# A minibinder for a proline-rich site on 2-C-methyl-D-erythritol 2,4-cyclodiphosphate synthase

A histidine on a helix stands out in this site on *Thermus thermophilus* 2-C-methyl-D-erythritol 2,4-cyclodiphosphate synthase, a surface built mostly from loops rich in proline.

Target sequence: MRIGYGEDSHRLEEGRPLYLCGLLIPSPVGALAHSDGDAALHALTDALLSAYGLGDIGLLFPDTDPRWRGERSEVFLREALRLVEARGARLLQASLVLTLDRPKLGPHRKALVDSLARLLRLPQDRIGLTFKTSEGLAPSHVQARAVVLLDG

Starting binder, 67 residues: GDAYYDFIMRVGENAKSLSDKDIEKIVKEHNKLFGSPKLFKVFALYIKQIDPDAYKRLEDAYKKYIQ

The predicted pose of the binder on its target:
Amino acid sequence: MRIGYGEDSHRLEEGRPLYLCGLLIPSPVGALAHSDGDAALHALTDALLSAYGLGDIGLLFPDTDPRWRGERSEVFLREALRLVEARGARLLQASLVLTLDRPKLGPHRKALVDSLARLLRLPQDRIGLTFKTSEGLAPSHVQARAVVLLDG
Amino acid sequence: GDAYYDFIMRVGENAKSLSDKDIEKIVKEHNKLFGSPKLFKVFALYIKQIDPDAYKRLEDAYKKYIQ
């Protein structure tokens, strides 16, 4: 049994798309990032890599490498899953906390969990998804924190 | 803020049943209310996630009516 932890965050800027868990969420603001800025998938990618001491997303998927330049965050997550599975791992459970003041994520819970279940190849009852706010302290910020449990 | 979110959600809920008249009205309303090509692109990307045909029709109408 192994645990992995990862987190990621971005500033929010008007007119940018807001991707979370592989879905575009309706919003006038989105992540200021060089990638698609999906903090949830980045946190999960780092969690998987850290469970095996493989480094982090920036080490394995640098934007200077043509294989990864311009790729979507789900590609990085899929490769991290492949790397840990090649080492005999099986993902058992994932728990994710998303901190975002606006827009409210409650209406999107079902779609977000369904997207995570497809991407992680887990049943929905093995996926924790918790929504928090910054309590107004960081209204132009999105943060994701992820814990994974692996057998292997 | 909320007005933009509500606009996107309403169009998204009806994306699979938009007539050509609806498409023209939507791009003109978006431009009148928000006046931003960046916001239109984000809106169109959301619609693409639901219905790629509606997305293409919205992009074509935006180019035709708004430029």

All structures and binding effects here are computer predictions, not measurements. Each step is compared with the baseline, the best design so far. Residues belong to the binder unless identified as the target's.

## Step 1: K38->G + V42->T + L45->V

On helix 3, K38 rests against target G15, V42 meets target R16 and P17, and L45 grazes target Y19 and L24. Predicted affinity falls sharply, and no reliable complex emerges. Glycine and added β-branching may weaken the helix, but no substitution can be singled out.

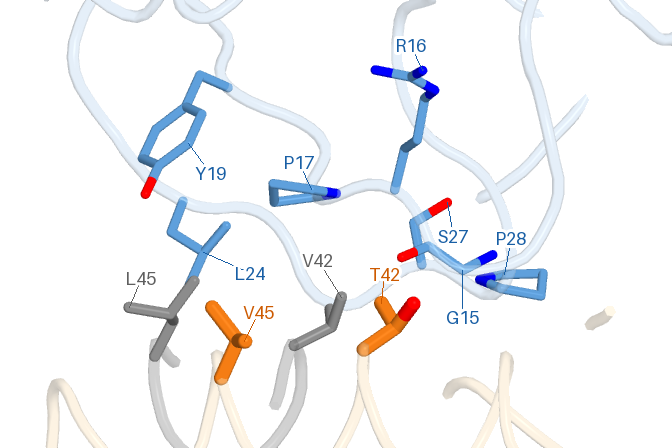
V42->T + L45->V near target R16, P17, Y19 and L24, with old side chains gray, new ones orange and target residues blue. Only one of the repeated predictions is pictured each time, with dashes for its possible hydrogen bonds; a bond that most other predictions lack is treated as absent in the text.

## Step 2: G1->Q + E59->K

Neither terminal G1 nor E59 on helix 4 has a lasting contact. Predicted affinity rises, and both substitutions enter the baseline. Q1 lies against target P103 and K104, hydrogen-bonding to the latter's backbone and, through its own backbone, to target R102. This plausibly anchors the terminus, although Q49 loses target L23.

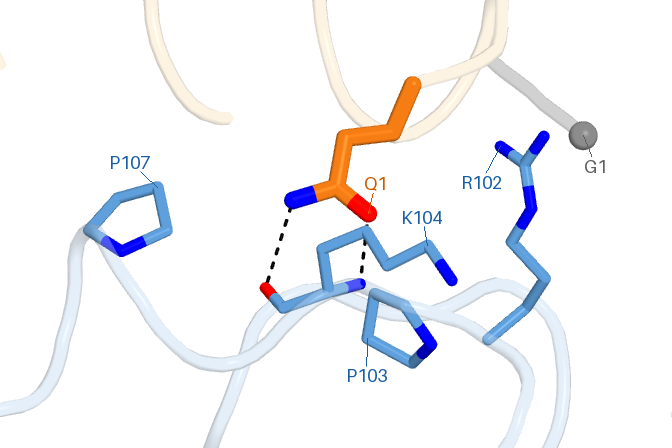
G1->Q beside target R102, P103 and K104, with the old binder overlaid on the new pose.

## Step 3: Q1->E + Y4->A + I8->E

Q1 holds target R102 to K104; on helix 1, Y4 covers target S27 and P28, and I8 meets target P26. The variant scores far below the baseline. Little contact survives at these positions, and Y5 shifts from target P103 and H108 to target S27 and P28. Removing nonpolar bulk may let the helix slip.

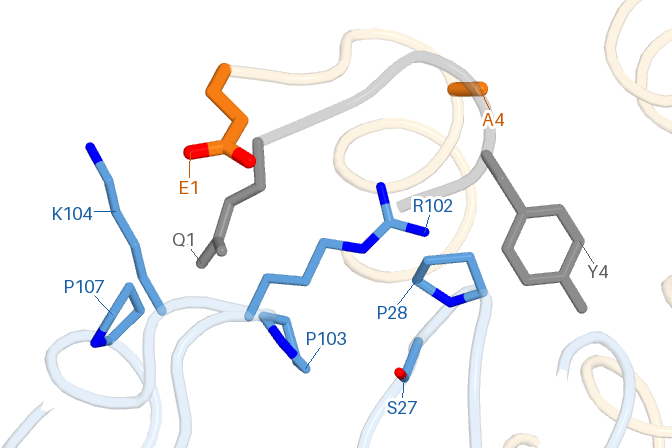
Q1->E + Y4->A with target S27, P28, P103 and K104.

## Step 4: Q1->G

This substitution removes the glutamine lying along target R102 to K104. Predicted affinity is lower. G1 only brushes target R102, which gains a salt bridge with D2. Because K59 remains, the comparison suggests that glutamine contributes to the gain in step 2.

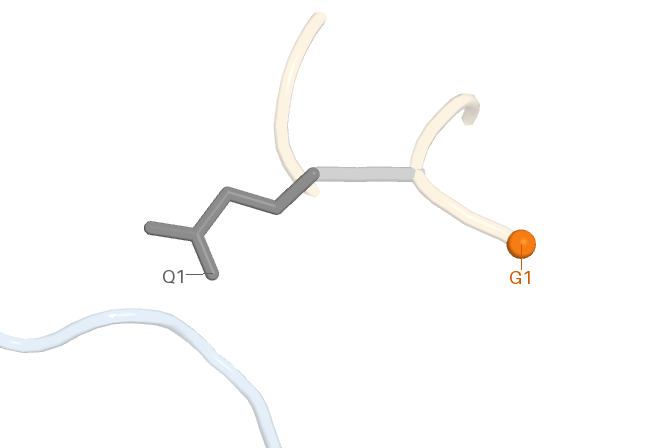
Q1->G, with the old binder superimposed on the new pose.

## Step 5: H30->F + V42->N + D60->K

V42 sits against target G15, R16 and P17, while H30 on helix 2 and D60 on helix 4 lack stable contacts. By the model, this design is more likely to bind, and it becomes the baseline. N42 keeps target P17 and hydrogen-bonds to the backbone of target G15. Q49 regains target L23, while Q1 loses target P103 and its bond to target K104. An amide satisfying exposed loop backbone could explain the gain, but its effect is not isolated.

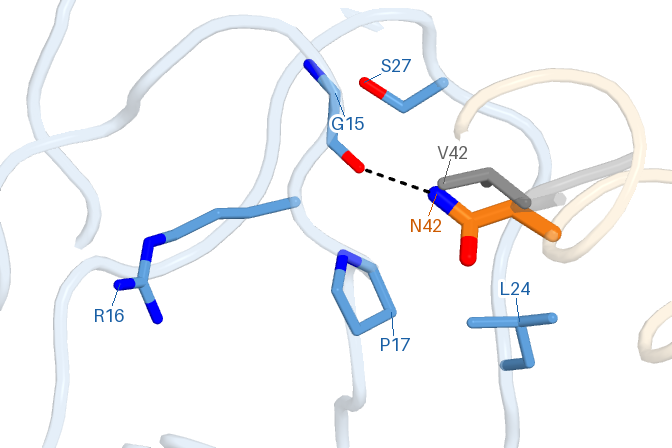
V42->N next to target G15, R16 and P17.

## Step 6: Q1->A + M9->H

Q1 now just skims target R102, whereas M9 on helix 1 contacts target P26 and H108. The pair is expected to reduce affinity greatly, and the binder's placement becomes uncertain. A rigid, polar histidine may fit poorly where flexible methionine sits.

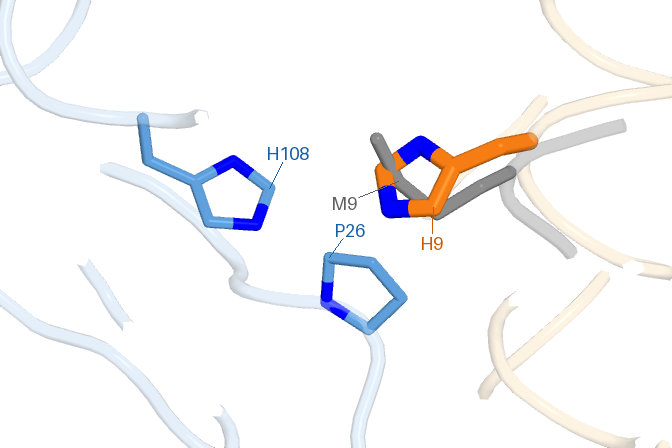
M9->H with target P26 and H108.

## Step 7: K63->D

K63 on helix 4 has no regular target partner. Predicted affinity is essentially unchanged, so the baseline keeps lysine. D63 also stays clear, which probably explains the tolerance of charge reversal.

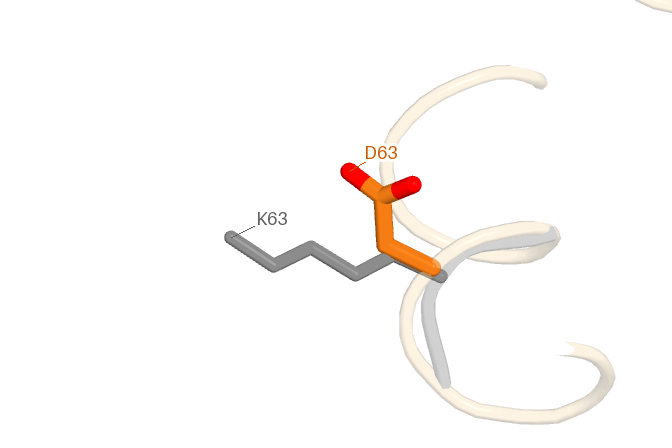
The binder around K63->D.

## Step 8: N42->K

N42 bonds to the backbone of target G15 and leans on target P17. Predicted affinity falls steeply, with no dependable binding arrangement. Lysine removes the amide and may place a long, positive side chain too near target R16.

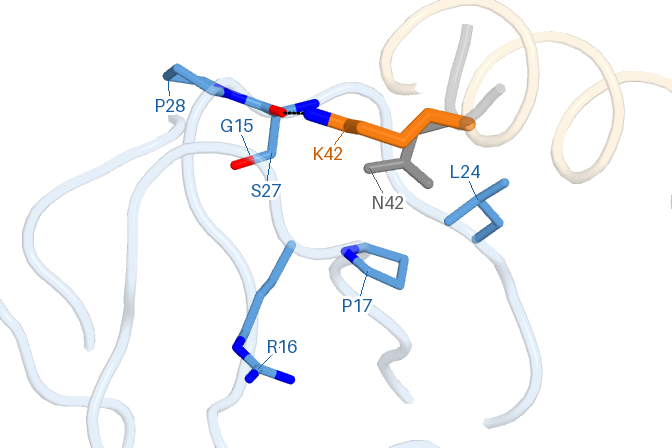
N42->K near target G15, R16 and P17.

## Step 9: D2->I + Y4->H + Y46->F

D2 touches target P28, Y4 covers target S27 and P28, and Y46 on helix 3 spans target L24 and P26. The result scores far below the baseline. I2 and H4 disengage, and F46 retains only target P26. Thinner coverage of this loop is the likely cost.

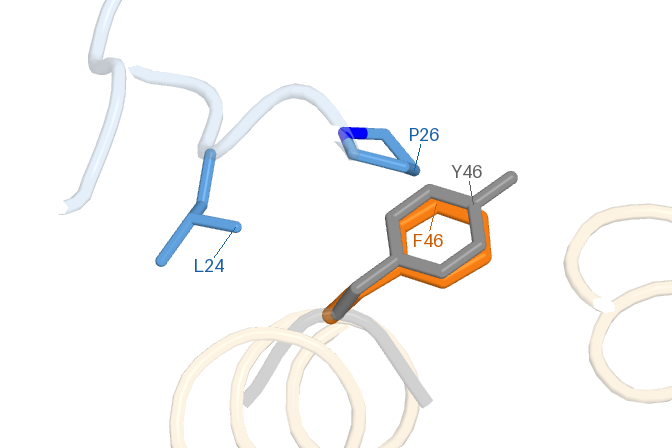
Y46->F beside target L24 and P26.

## Step 10: M9->K + L39->Q + N42->Y

M9 meets target P26 and H108, L39 on helix 3 meets target P28, and N42 engages target G15 and P17. The model finds this variant much less likely to bind and cannot place it reliably. Polar replacements may spoil the proline packing, while tyrosine may crowd position 42.

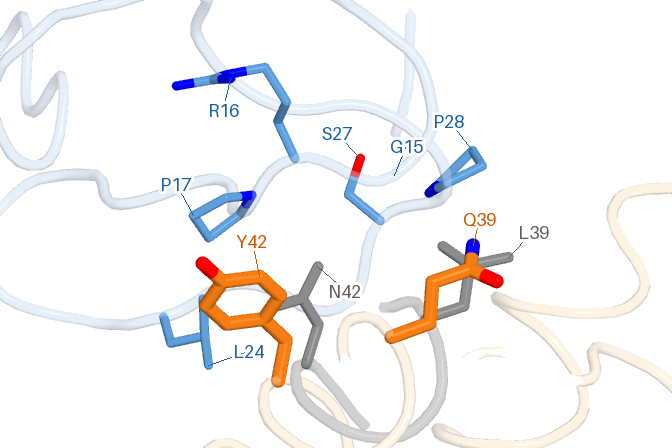
L39->Q + N42->Y with target G15, P17 and P28.

## Step 11: I23->V

I23 on helix 2 lies outside the interface. The variant scores about level with the baseline and is not retained. V23 stays outside too; new contacts of Q1 with target P28 and D2 with target R102 bring no evident benefit.

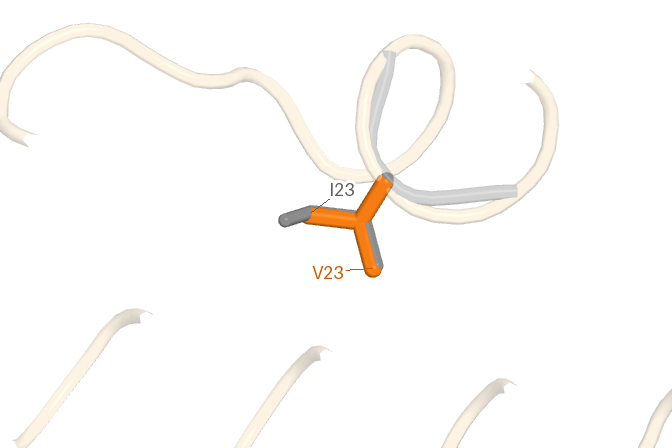
The binder around I23->V.

## Step 12: Q1->K + Y4->Q + Y5->T

Q1 skims target R102, and Y4 covers target S27 and P28. Y5 nestles among target P26, P103 and H108, hydrogen-bonding to the histidine. Predicted affinity is much lower. K1 is unengaged, Q4 keeps only target P28, T5 merely grazes target P26 to P28, and Y46 loses target L24. Threonine seems too short to bridge the site, though it may not be the only cause.

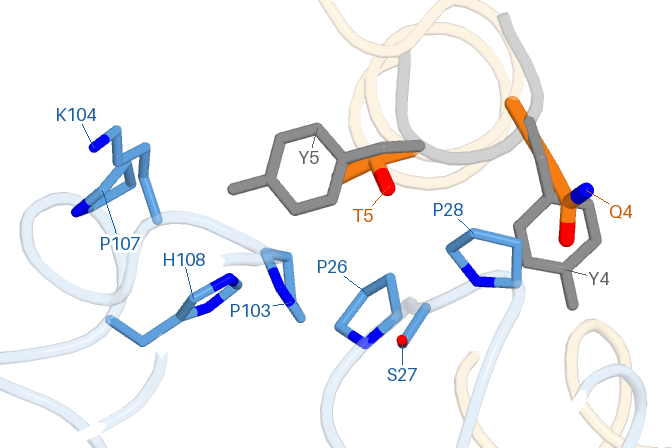
Y4->Q + Y5->T among target P26, P28, P103 and H108.

## Step 13: A3->P

A3, at the start of helix 1, makes no sustained contact. The substitution is expected to enhance affinity and joins the baseline. P3 makes none either, but Q1 recovers target P103 and its bond to the backbone of target K104, while Q49 loses target L23. Proline often suits a helix's first turn, and its rigidity may orient the terminus.

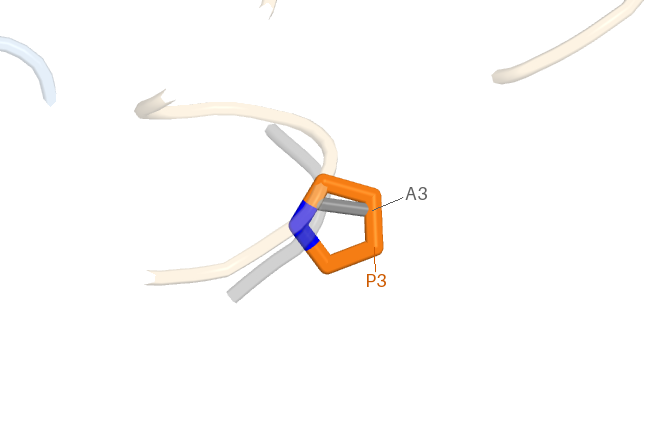
The binder around A3->P.

## Step 14: Q1->H + Q49->Y

Both glutamines combine packing with hydrogen bonds to backbone, Q1 at target K104 and Q49, on helix 3, at target L24. Predicted affinity falls heavily, leaving no trustworthy model of the complex. The rings may be unable to reproduce the amides' bonding geometry.

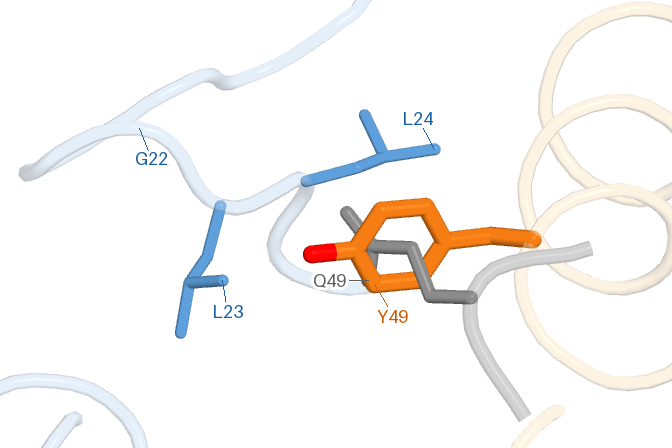
Q49->Y alongside target G22, L23 and L24.

## Step 15: K38->E + N42->R + L45->F

K38 lightly touches target G15, N42 engages target G15 and P17, and L45 grazes target Y19 and L24. This combination scores far below the baseline, with no well-defined docking. Arginine may share lysine's difficulty at position 42, though the other substitutions could contribute.

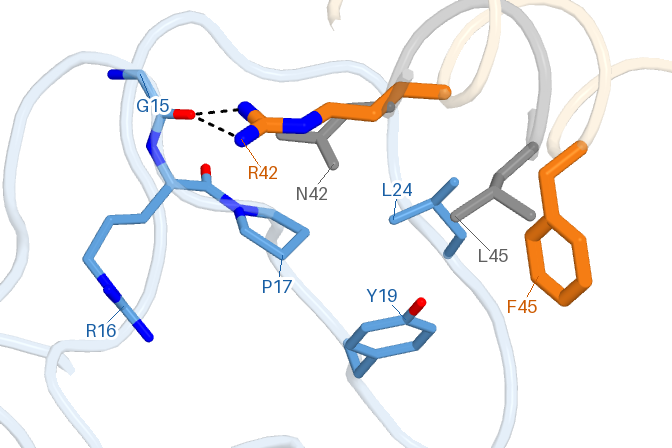
N42->R + L45->F near target G15, R16, P17, Y19 and L24.

## Step 16: M9->L

In this baseline, M9 rests against target H108. Predicted affinity falls. L9 scarcely reaches the histidine, suggesting that methionine's length and flexibility matter beyond its hydrophobicity.

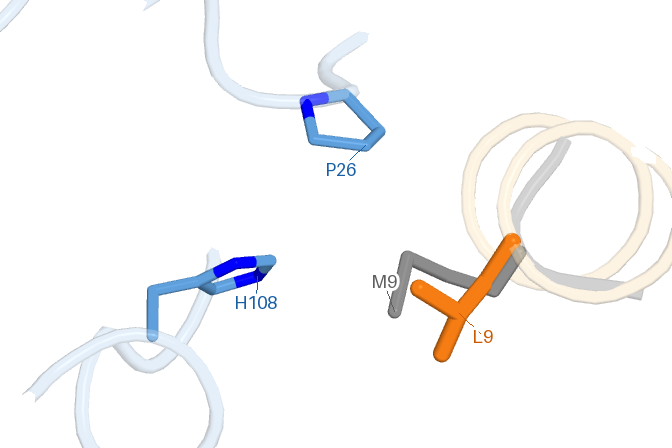
M9->L with target P26 and H108.

## Step 17: Y4->E

Y4 lies over target S27 and P28. Replacing it is expected to reduce affinity markedly. E4 holds no contact, L39 leaves target P28, and Q1 loses target P103 and its bond to target K104. New contacts of L45 with target L24 and Q49 with target L23 do not compensate. The ring probably helps seat the whole binder, as aromatic faces pair well with proline.

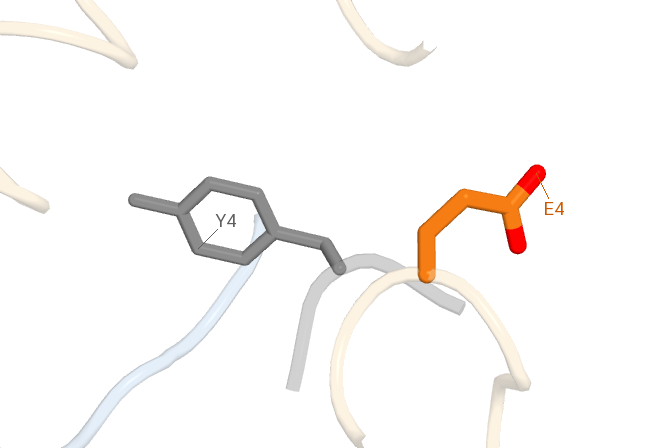
Y4->E, with the old binder overlaid on the new pose.

## The resulting design: G1->Q + A3->P + H30->F + V42->N + E59->K + D60->K

The best design comes from step 13. Its predicted affinity is far higher than the starting binder's, and its interface is modelled with confidence.

Final sequence: QDPYYDFIMRVGENAKSLSDKDIEKIVKEFNKLFGSPKLFKNFALYIKQIDPDAYKRLKKAYKKYIQ

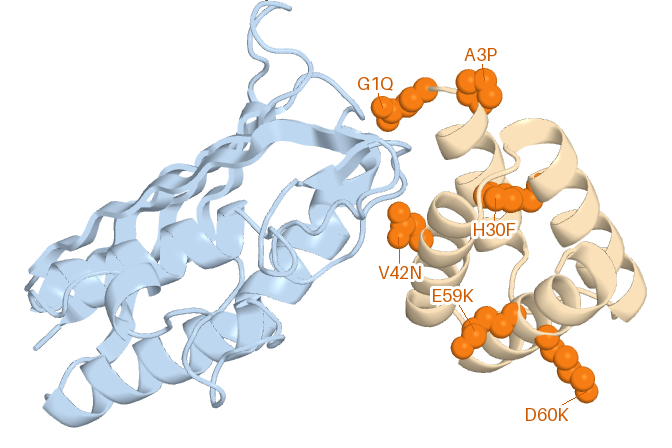
The final complex, target pale blue and binder pale orange, with side chains that differ from the start as orange spheres.

## What the target wants

The predictions favor aromatic and nonpolar side chains over the target's prolines: Y4 and L39 on target P28, I8 and Y46 on target P26, and Y5 bridging to target P103 and H108. A long, flexible M9 also meets that histidine. Of these positions, only 4 and 9 are tested singly.

Around this core, they favor neutral amides that bond to loop backbone: Q1 at target K104, N42 at target G15 and Q49 at target L24. Proline at position 3 appears to help indirectly.

The changes to avoid, by the model, are replacing the helix 1 tyrosines with small or polar residues, putting charge into the proline contacts, shortening M9, and placing a long, positive side chain at position 42.